# Nanobody substitutions against Gar1

The target is the H/ACA RNA-protein complex protein Gar1 from Candidatus Helarchaeota archaeon.

Target sequence: MRRINKVLHVSNQKHLIVRVAPNQINVLKIGQTVVTENLTKLGRIFDIFGPVNHPFVSIKLNPDIMGAENLVGEMIYSFEEKKSKKRKRNS

Starting nanobody, numbered sequentially: QVQLQESGGGLVQAGGSLRLSCAASAANFEDLLMGWYRQAPGKERAAAAAALDSRNYFAADSVKGRFTISRDNAKNTVYLQMNSLKPEDTAVYYCAALDLLRGNKNYWGQGTQVTVSS

Here is the predicted structure of the unmutated complex.
Amino acid sequence: MRRINKVLHVSNQKHLIVRVAPNQINVLKIGQTVVTENLTKLGRIFDIFGPVNHPFVSIKLNPDIMGAENLVGEMIYSFEEKKSKKRKRNS
Amino acid sequence: QVQLQESGGGLVQAGGSLRLSCAASAANFEDLLMGWYRQAPGKERAAAAAALDSRNYFAADSVKGRFTISRDNAKNTVYLQMNSLKPEDTAVYYCAALDLLRGNKNYWGQGTQVTVSS
């Protein structure tokens, strides 16, 4: 799993907004699963945006997540793709 | 449906070691994120360590370098090797199985007590 950063704020659309380093842009991908430090599933990366030297990531929260403002300041992590799970089932 | 059974807890002196085991009944064990949570008295349950594979693993900062998680997919078993134990490691340790990829359901064991005396 890849550490992202602490949650900066919650948008009006109930997305988590996180500032990221420029060198993280190539390894963070839209659709990656995002979890808390306690491994609670939060949602998925929705967008990667902002200036190239000050990029941001938005995370669309799952509908079952309550109290999103309590997540401000919490460290969040993205789930890396497991290569062995991409095999086709056909021979 | 996943069932989890912990073993290996007990009383140990500070500086000592314990090895926890968790046997799982699951058809898709290798697809589950297997982990150990702990709950100290008066505290919330917190993740200590978890592993899906060599690229998807986690250890809390408080246990890095002291606790090692491992798994044996052939035996549907996950282990927690706990070294250099401290009194603050005293907690109930819970095995967990988490399907972060396809579902929202988490499975928990009954817990095993670890007590570290000074």

All structures and binding effects here are computed from models, not measured.

## 1. Positions 98 and 103

The nanobody takes two CDR3 substitutions: L to P at position 98 and G to S at position 103. L98 rests against target L39, and G103 grazes target K41. The mutant scores far below the start, with no reliable pose. Either substitution may distort the loop by restricting its backbone.

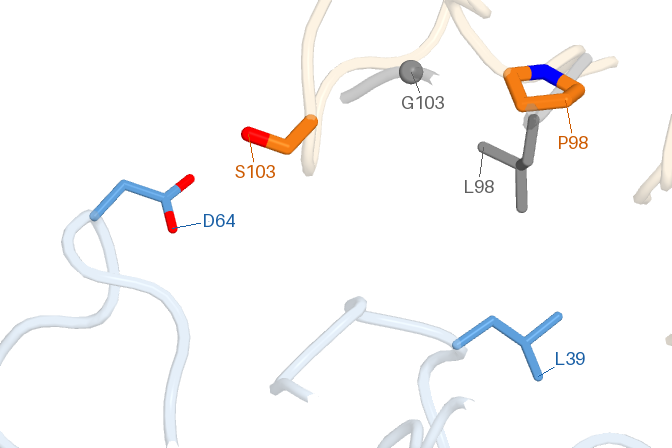
Substitutions to P98 and S103 overlaid on the earlier pose, with old side chains gray, new ones orange, and target L39 and D64 blue. Each close-up shows one of several predicted models, with close polar atoms joined by dashes; only those that persist from model to model count as bonds in the text.

## 2. Positions 58 and 100

This mutant has F to M at position 58 and L to F at position 100. F58 contacts target M1, E37 and L39, while L100 meets target F79 and hydrogen-bonds through its backbone to target K41. The predicted loss is large, and placement becomes uncertain. Both residues remain hydrophobic, so shape may matter at one or both sites.

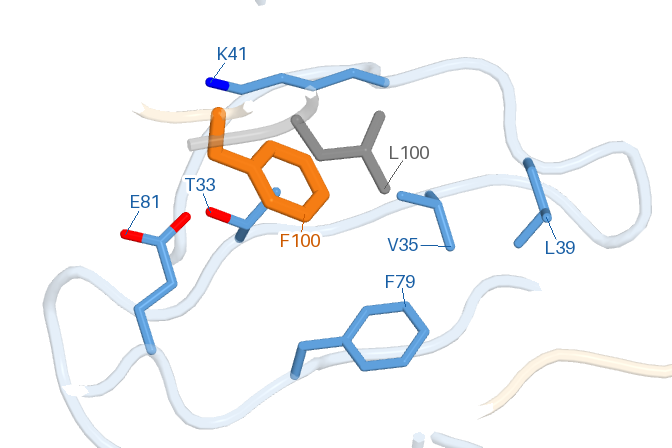
L to F at position 100, with target V35, L39, K41 and F79.

## 3. Position 106

The substitution is N to K at position 106, a CDR3 residue with no consistent target contact. The mutant scores far above the start and becomes the best design so far. K106 only brushes target N38, L39 and T40, but binder N104 now lies against target T40 and K41 and hydrogen-bonds to the K41 backbone. The benefit may be indirect, through a better-seated loop.

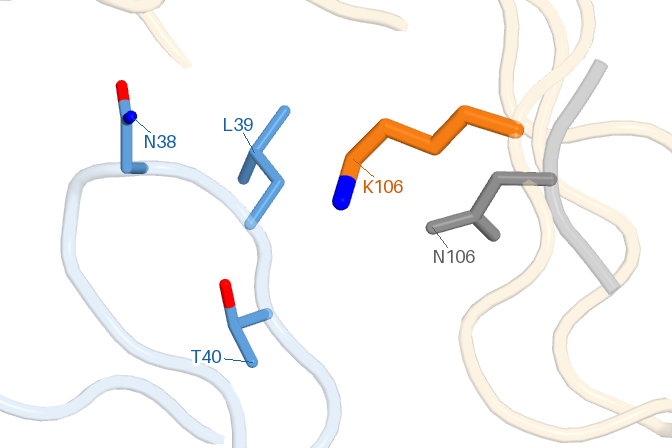
N to K at position 106, with target N38, L39 and T40.

## 4. Positions 53 and 101

D to I at position 53 accompanies L to A at position 101. The old residues lightly touch target K82 and K41, respectively. The pair is computed to be highly unfavorable and yields no dependable pose. Removing a negative charge near the target's lysine-rich tail may contribute.

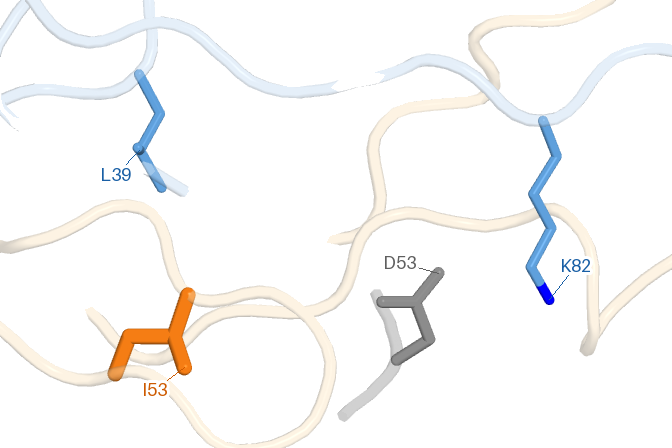
D to I at position 53 overlaid on the earlier pose, with target L39 and K82.

## 5. Position 56

The substitution is N to V at position 56 in CDR2. N56 contacts target F79 and hydrogen-bonds to the target backbone at M1 and E80. The mutant scores far below the best design so far and cannot be placed reliably. Valine's side chain cannot form those bonds, which this version of the interface may need.

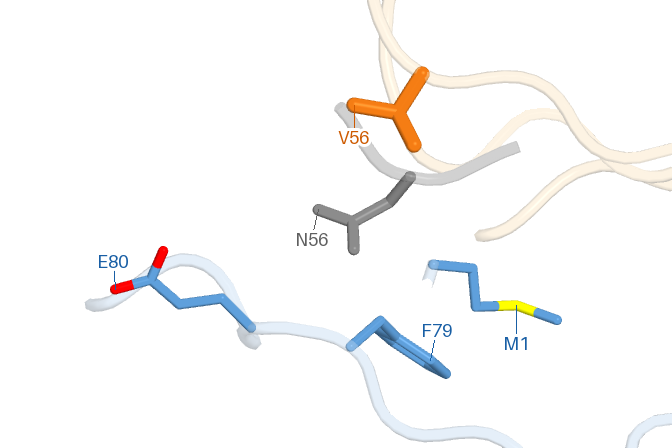
N to V at position 56 overlaid on the earlier pose, with target M1, F79 and E80.

## 6. Positions 52 and 101

This mutant combines L to Y at position 52 with L to R at position 101. L52 sits against target F79, and L101 grazes target K41. The modelled interaction gets stronger, and both substitutions are kept.

Y52 spans target F79, E81 and K82 and hydrogen-bonds to the K82 backbone, while R101 skims target K82 to S84. Binder L33 gains contact with target M1, and binder Y37 and A50 with target L39, although binder R45 and R55 lose polar contacts. Tyrosine's broad ring and hydroxyl plausibly help, but their effect is not isolated.

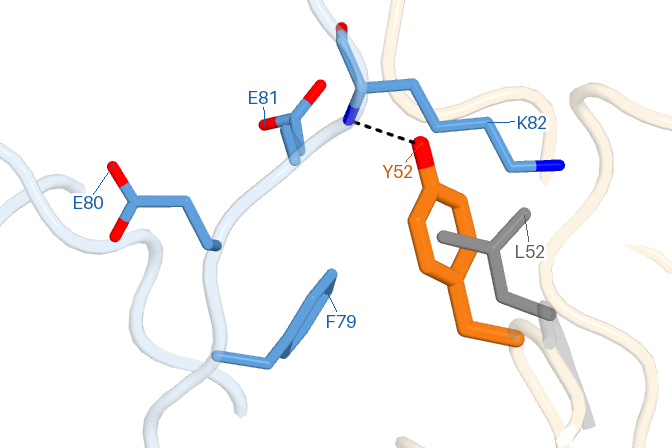
L to Y at position 52, with target F79, E80, E81 and K82.

## 7. Positions 56 and 57

N to Q at position 56 joins Y to W at position 57. N56 now rests on target F79, and Y57 shares a backbone-to-backbone hydrogen bond with target M1. The mutant scores about level and is not kept. Q56 reaches target M1, F79 and E80, bonding to the E80 backbone, and W57 preserves the M1 bond. Hydrogen bonds lost elsewhere may offset the added contacts.

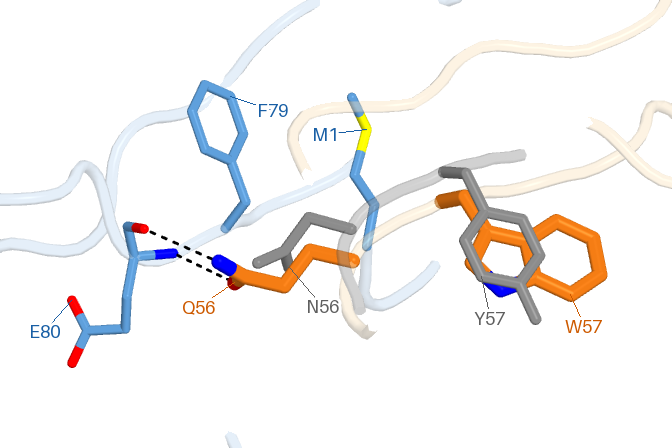
Substitutions to Q56 and W57, with target M1, F79 and E80.

## 8. Positions 50 and 52

The substitutions are A to G at position 50, which contacts target L39, and Y to Q at position 52, which covers target F79, E81 and K82. A large predicted loss follows, with no trustworthy pose. Both remove nonpolar surface, and glycine may also loosen the backbone.

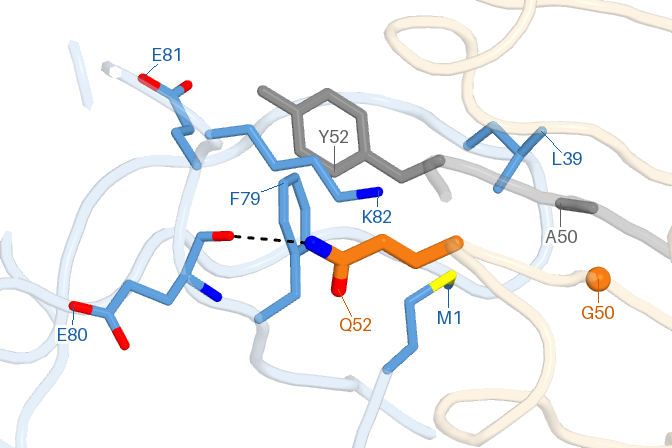
Substitutions to G50 and Q52, with target L39, F79, E81 and K82.

## 9. Positions 33 and 104

L to M at position 33 comes with N to L at position 104. L33 touches target M1 and L39; N104 contacts target T40 and K41 and hydrogen-bonds to target D64 and the K41 backbone. The mutant greatly underperforms in silico, and its pose is unresolved. Leucine's inability to form those side-chain bonds is one possible cause.

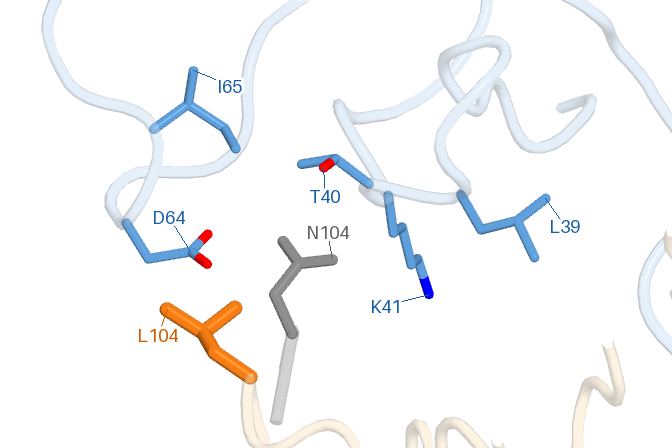
N to L at position 104 overlaid on the earlier pose, with target T40, K41 and D64.

## 10. Position 104

N to Q at position 104 lengthens the amide side chain facing target T40, K41 and D64. The modelled interaction gets much weaker. Q104 keeps the bond to the target K41 backbone but loses the packing and the D64 bond, and binder K106 loses a hydrogen bond to the target L39 backbone. The site appears to suit asparagine's shorter reach.

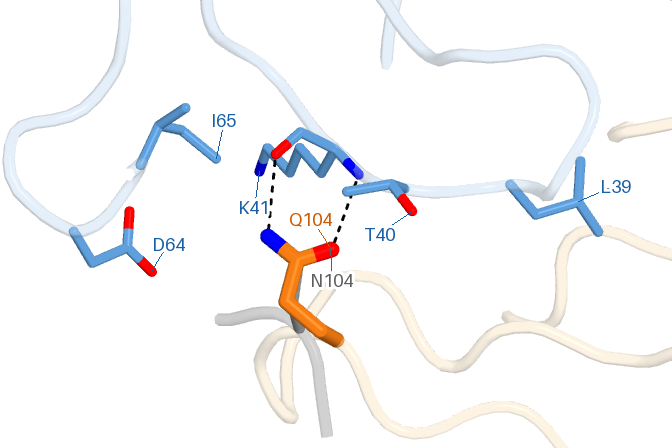
N to Q at position 104, with target T40, K41 and D64.

## 11. Positions 35 and 57

This mutant has G to N at position 35, which grazes target L39, and Y to W at position 57, the backbone partner of target M1. It scores far below the best design so far, without a reliable pose. Since W57 is tolerated in mutant 7, crowding by N35 is the likelier cause.

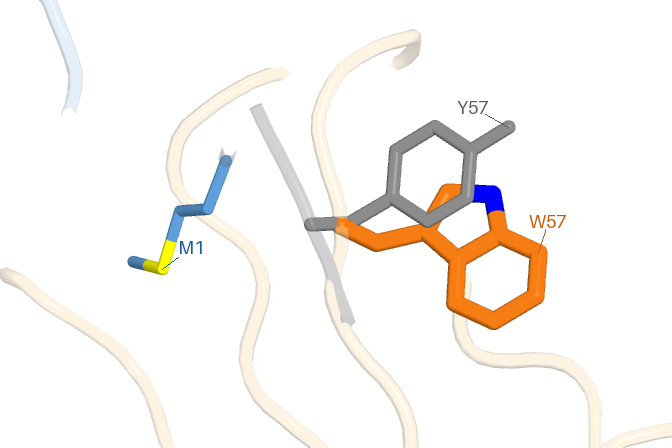
Y to W at position 57 overlaid on the earlier pose, with target M1.

## 12. Positions 57 and 106

Y to F at position 57 is paired with K to S at position 106. Y57 bonds to target M1, while K106 now leans on target L39 and bonds to its backbone. The predicted loss is large. F57 and S106 scarcely reach those partners, and binder Y37 and A47 lose hydrogen bonds to target N38. Either substitution may unsettle the framework's fit.

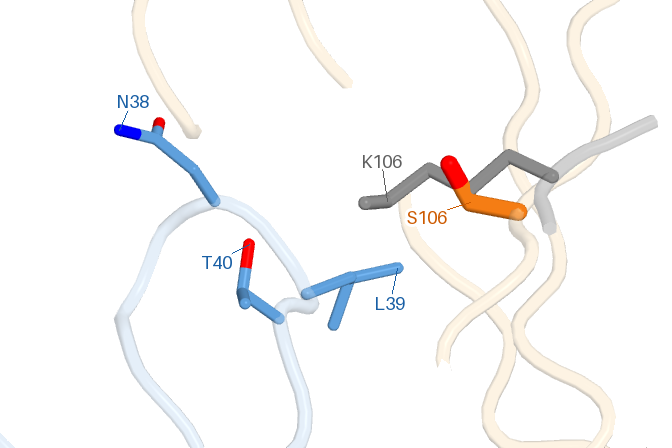
K to S at position 106, with target N38, L39 and T40.

## 13. Positions 33 and 58

The substitutions are L to M at position 33, against target M1 and L39, and F to L at position 58, against target E37 and Y77. They are computed to be strongly unfavorable, leaving no clear pose. Losing the ring may matter, as in mutant 2, but M33 also appears in mutant 9, so blame stays uncertain.

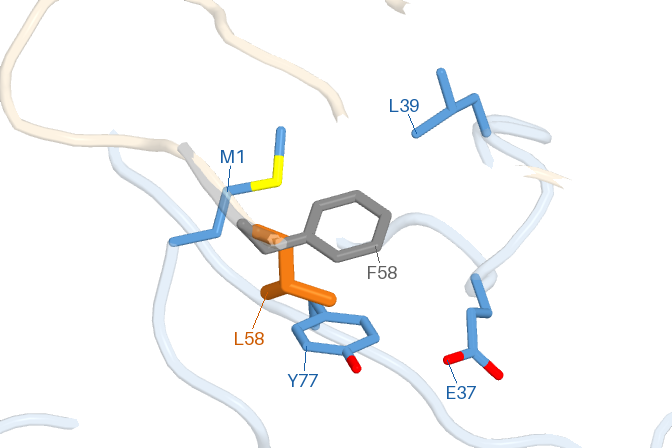
F to L at position 58 overlaid on the earlier pose, with target M1, E37, L39 and Y77.

## 14. Position 101

R to Y at position 101 replaces a residue skimming target K82, K83 and S84. The mutant underperforms in silico. Y101 hydrogen-bonds to the target K82 backbone, but binder A50 and K106 lose interactions with target L39, and binder L100 loses packing against target K41. These losses may outweigh the new bonding.

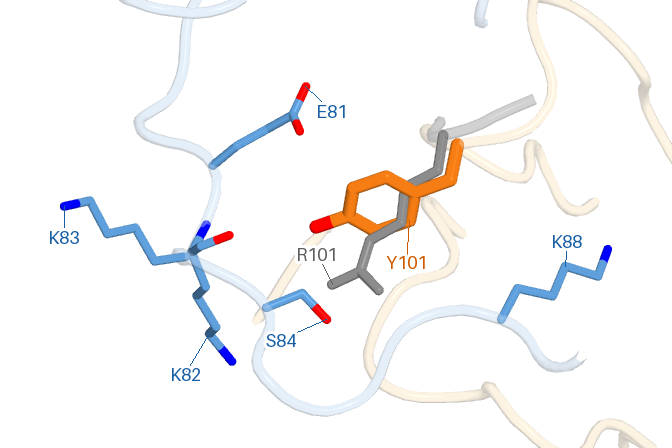
R to Y at position 101, with target K82, K83 and S84.

## 15. Positions 98 and 101

L to W at position 98 accompanies R to D at position 101. L98 now only brushes target L39, and R101 the target's tail. The mutant scores far below the best design so far. It adopts another pose, with W98 on target F49, G50 and P51, and D101 at target N12 and Q13. Added bulk or reversed charge may disfavor the original arrangement.

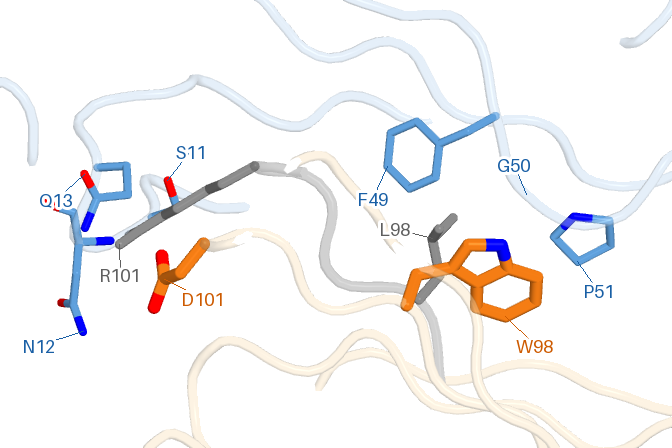
Substitutions to W98 and D101, with the old binder overlaid on the mutant's pose beside target N12, Q13, F49 and P51.

## 16. Positions 31 and 56

This mutant combines D to L at position 31 with N to V at position 56. D31 has no persistent target contact, and N56 rests on target F79. The result is a predicted gain, and both are kept.

V56 contacts target M1 and F79, a nonpolar pair suited to valine, while L31 makes no steady contact. Unlike in mutant 5, the replaced asparagine already lacks its hydrogen bonds to the target, so its removal may cost less. An indirect contribution from L31 is also possible.

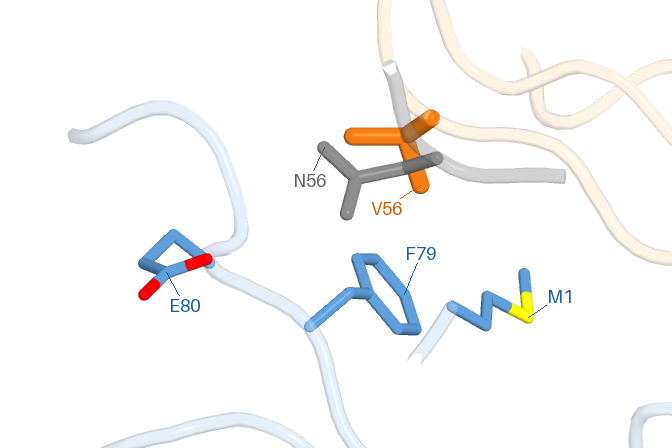
N to V at position 56, with target M1, F79 and E80.

## 17. Position 57

The substitution is Y to L at position 57, whose backbone pairs with target M1. The modelled interaction gets far weaker. L57 touches target M1 and Y77 but loses the backbone bond, and binder A47 loses its hold on target N38. With mutants 7 and 12, this suggests that a large ring bearing a polar group helps position the backbone.

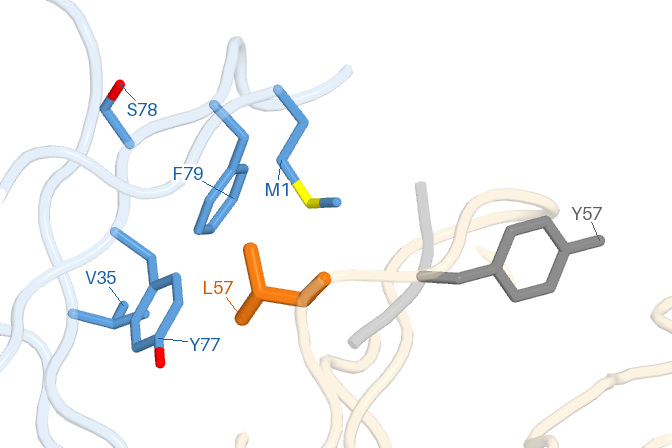
Y to L at position 57, with target M1, V35, Y77 and F79.

## The resulting design

Mutant 16 is the best overall and scores far above the start, with a confidently predicted interface. It carries the new residues L31, Y52, V56, R101 and K106.

Final sequence: QVQLQESGGGLVQAGGSLRLSCAASAANFELLLMGWYRQAPGKERAAAAAAYDSRVYFAADSVKGRFTISRDNAKNTVYLQMNSLKPEDTAVYYCAALDLRRGNKKYWGQGTQVTVSS

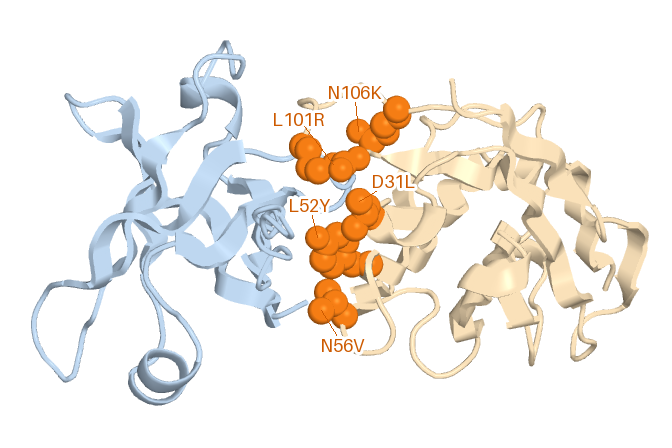
The final complex, with the target pale blue, the binder pale orange and side chains differing from the start as orange spheres.

The predictions favor a binder that surrounds the target's E37 to K41 loop. Binder Y37, R45 and A47 hydrogen-bond to target N38, while small A50 and aromatic F58 help cover target L39. Binder L100 engages target K41, and position 104 favors a short amide bridging target K41 and D64. Lysine is favored at binder position 106, although direct contacts do not explain why.

Around target M1 and F79 to K82, the models favor binder tyrosine at 52, an intact backbone bond at 57 and, in the final context, nonpolar valine at 56. Arginine outperforms tyrosine in silico at 101.

The predictions argue against lengthening binder N104 or placing leucine at 57. Paired substitutions also caution, less conclusively, against proline or tryptophan at 98, enlarging G35, and removing the rings at 52 or 58.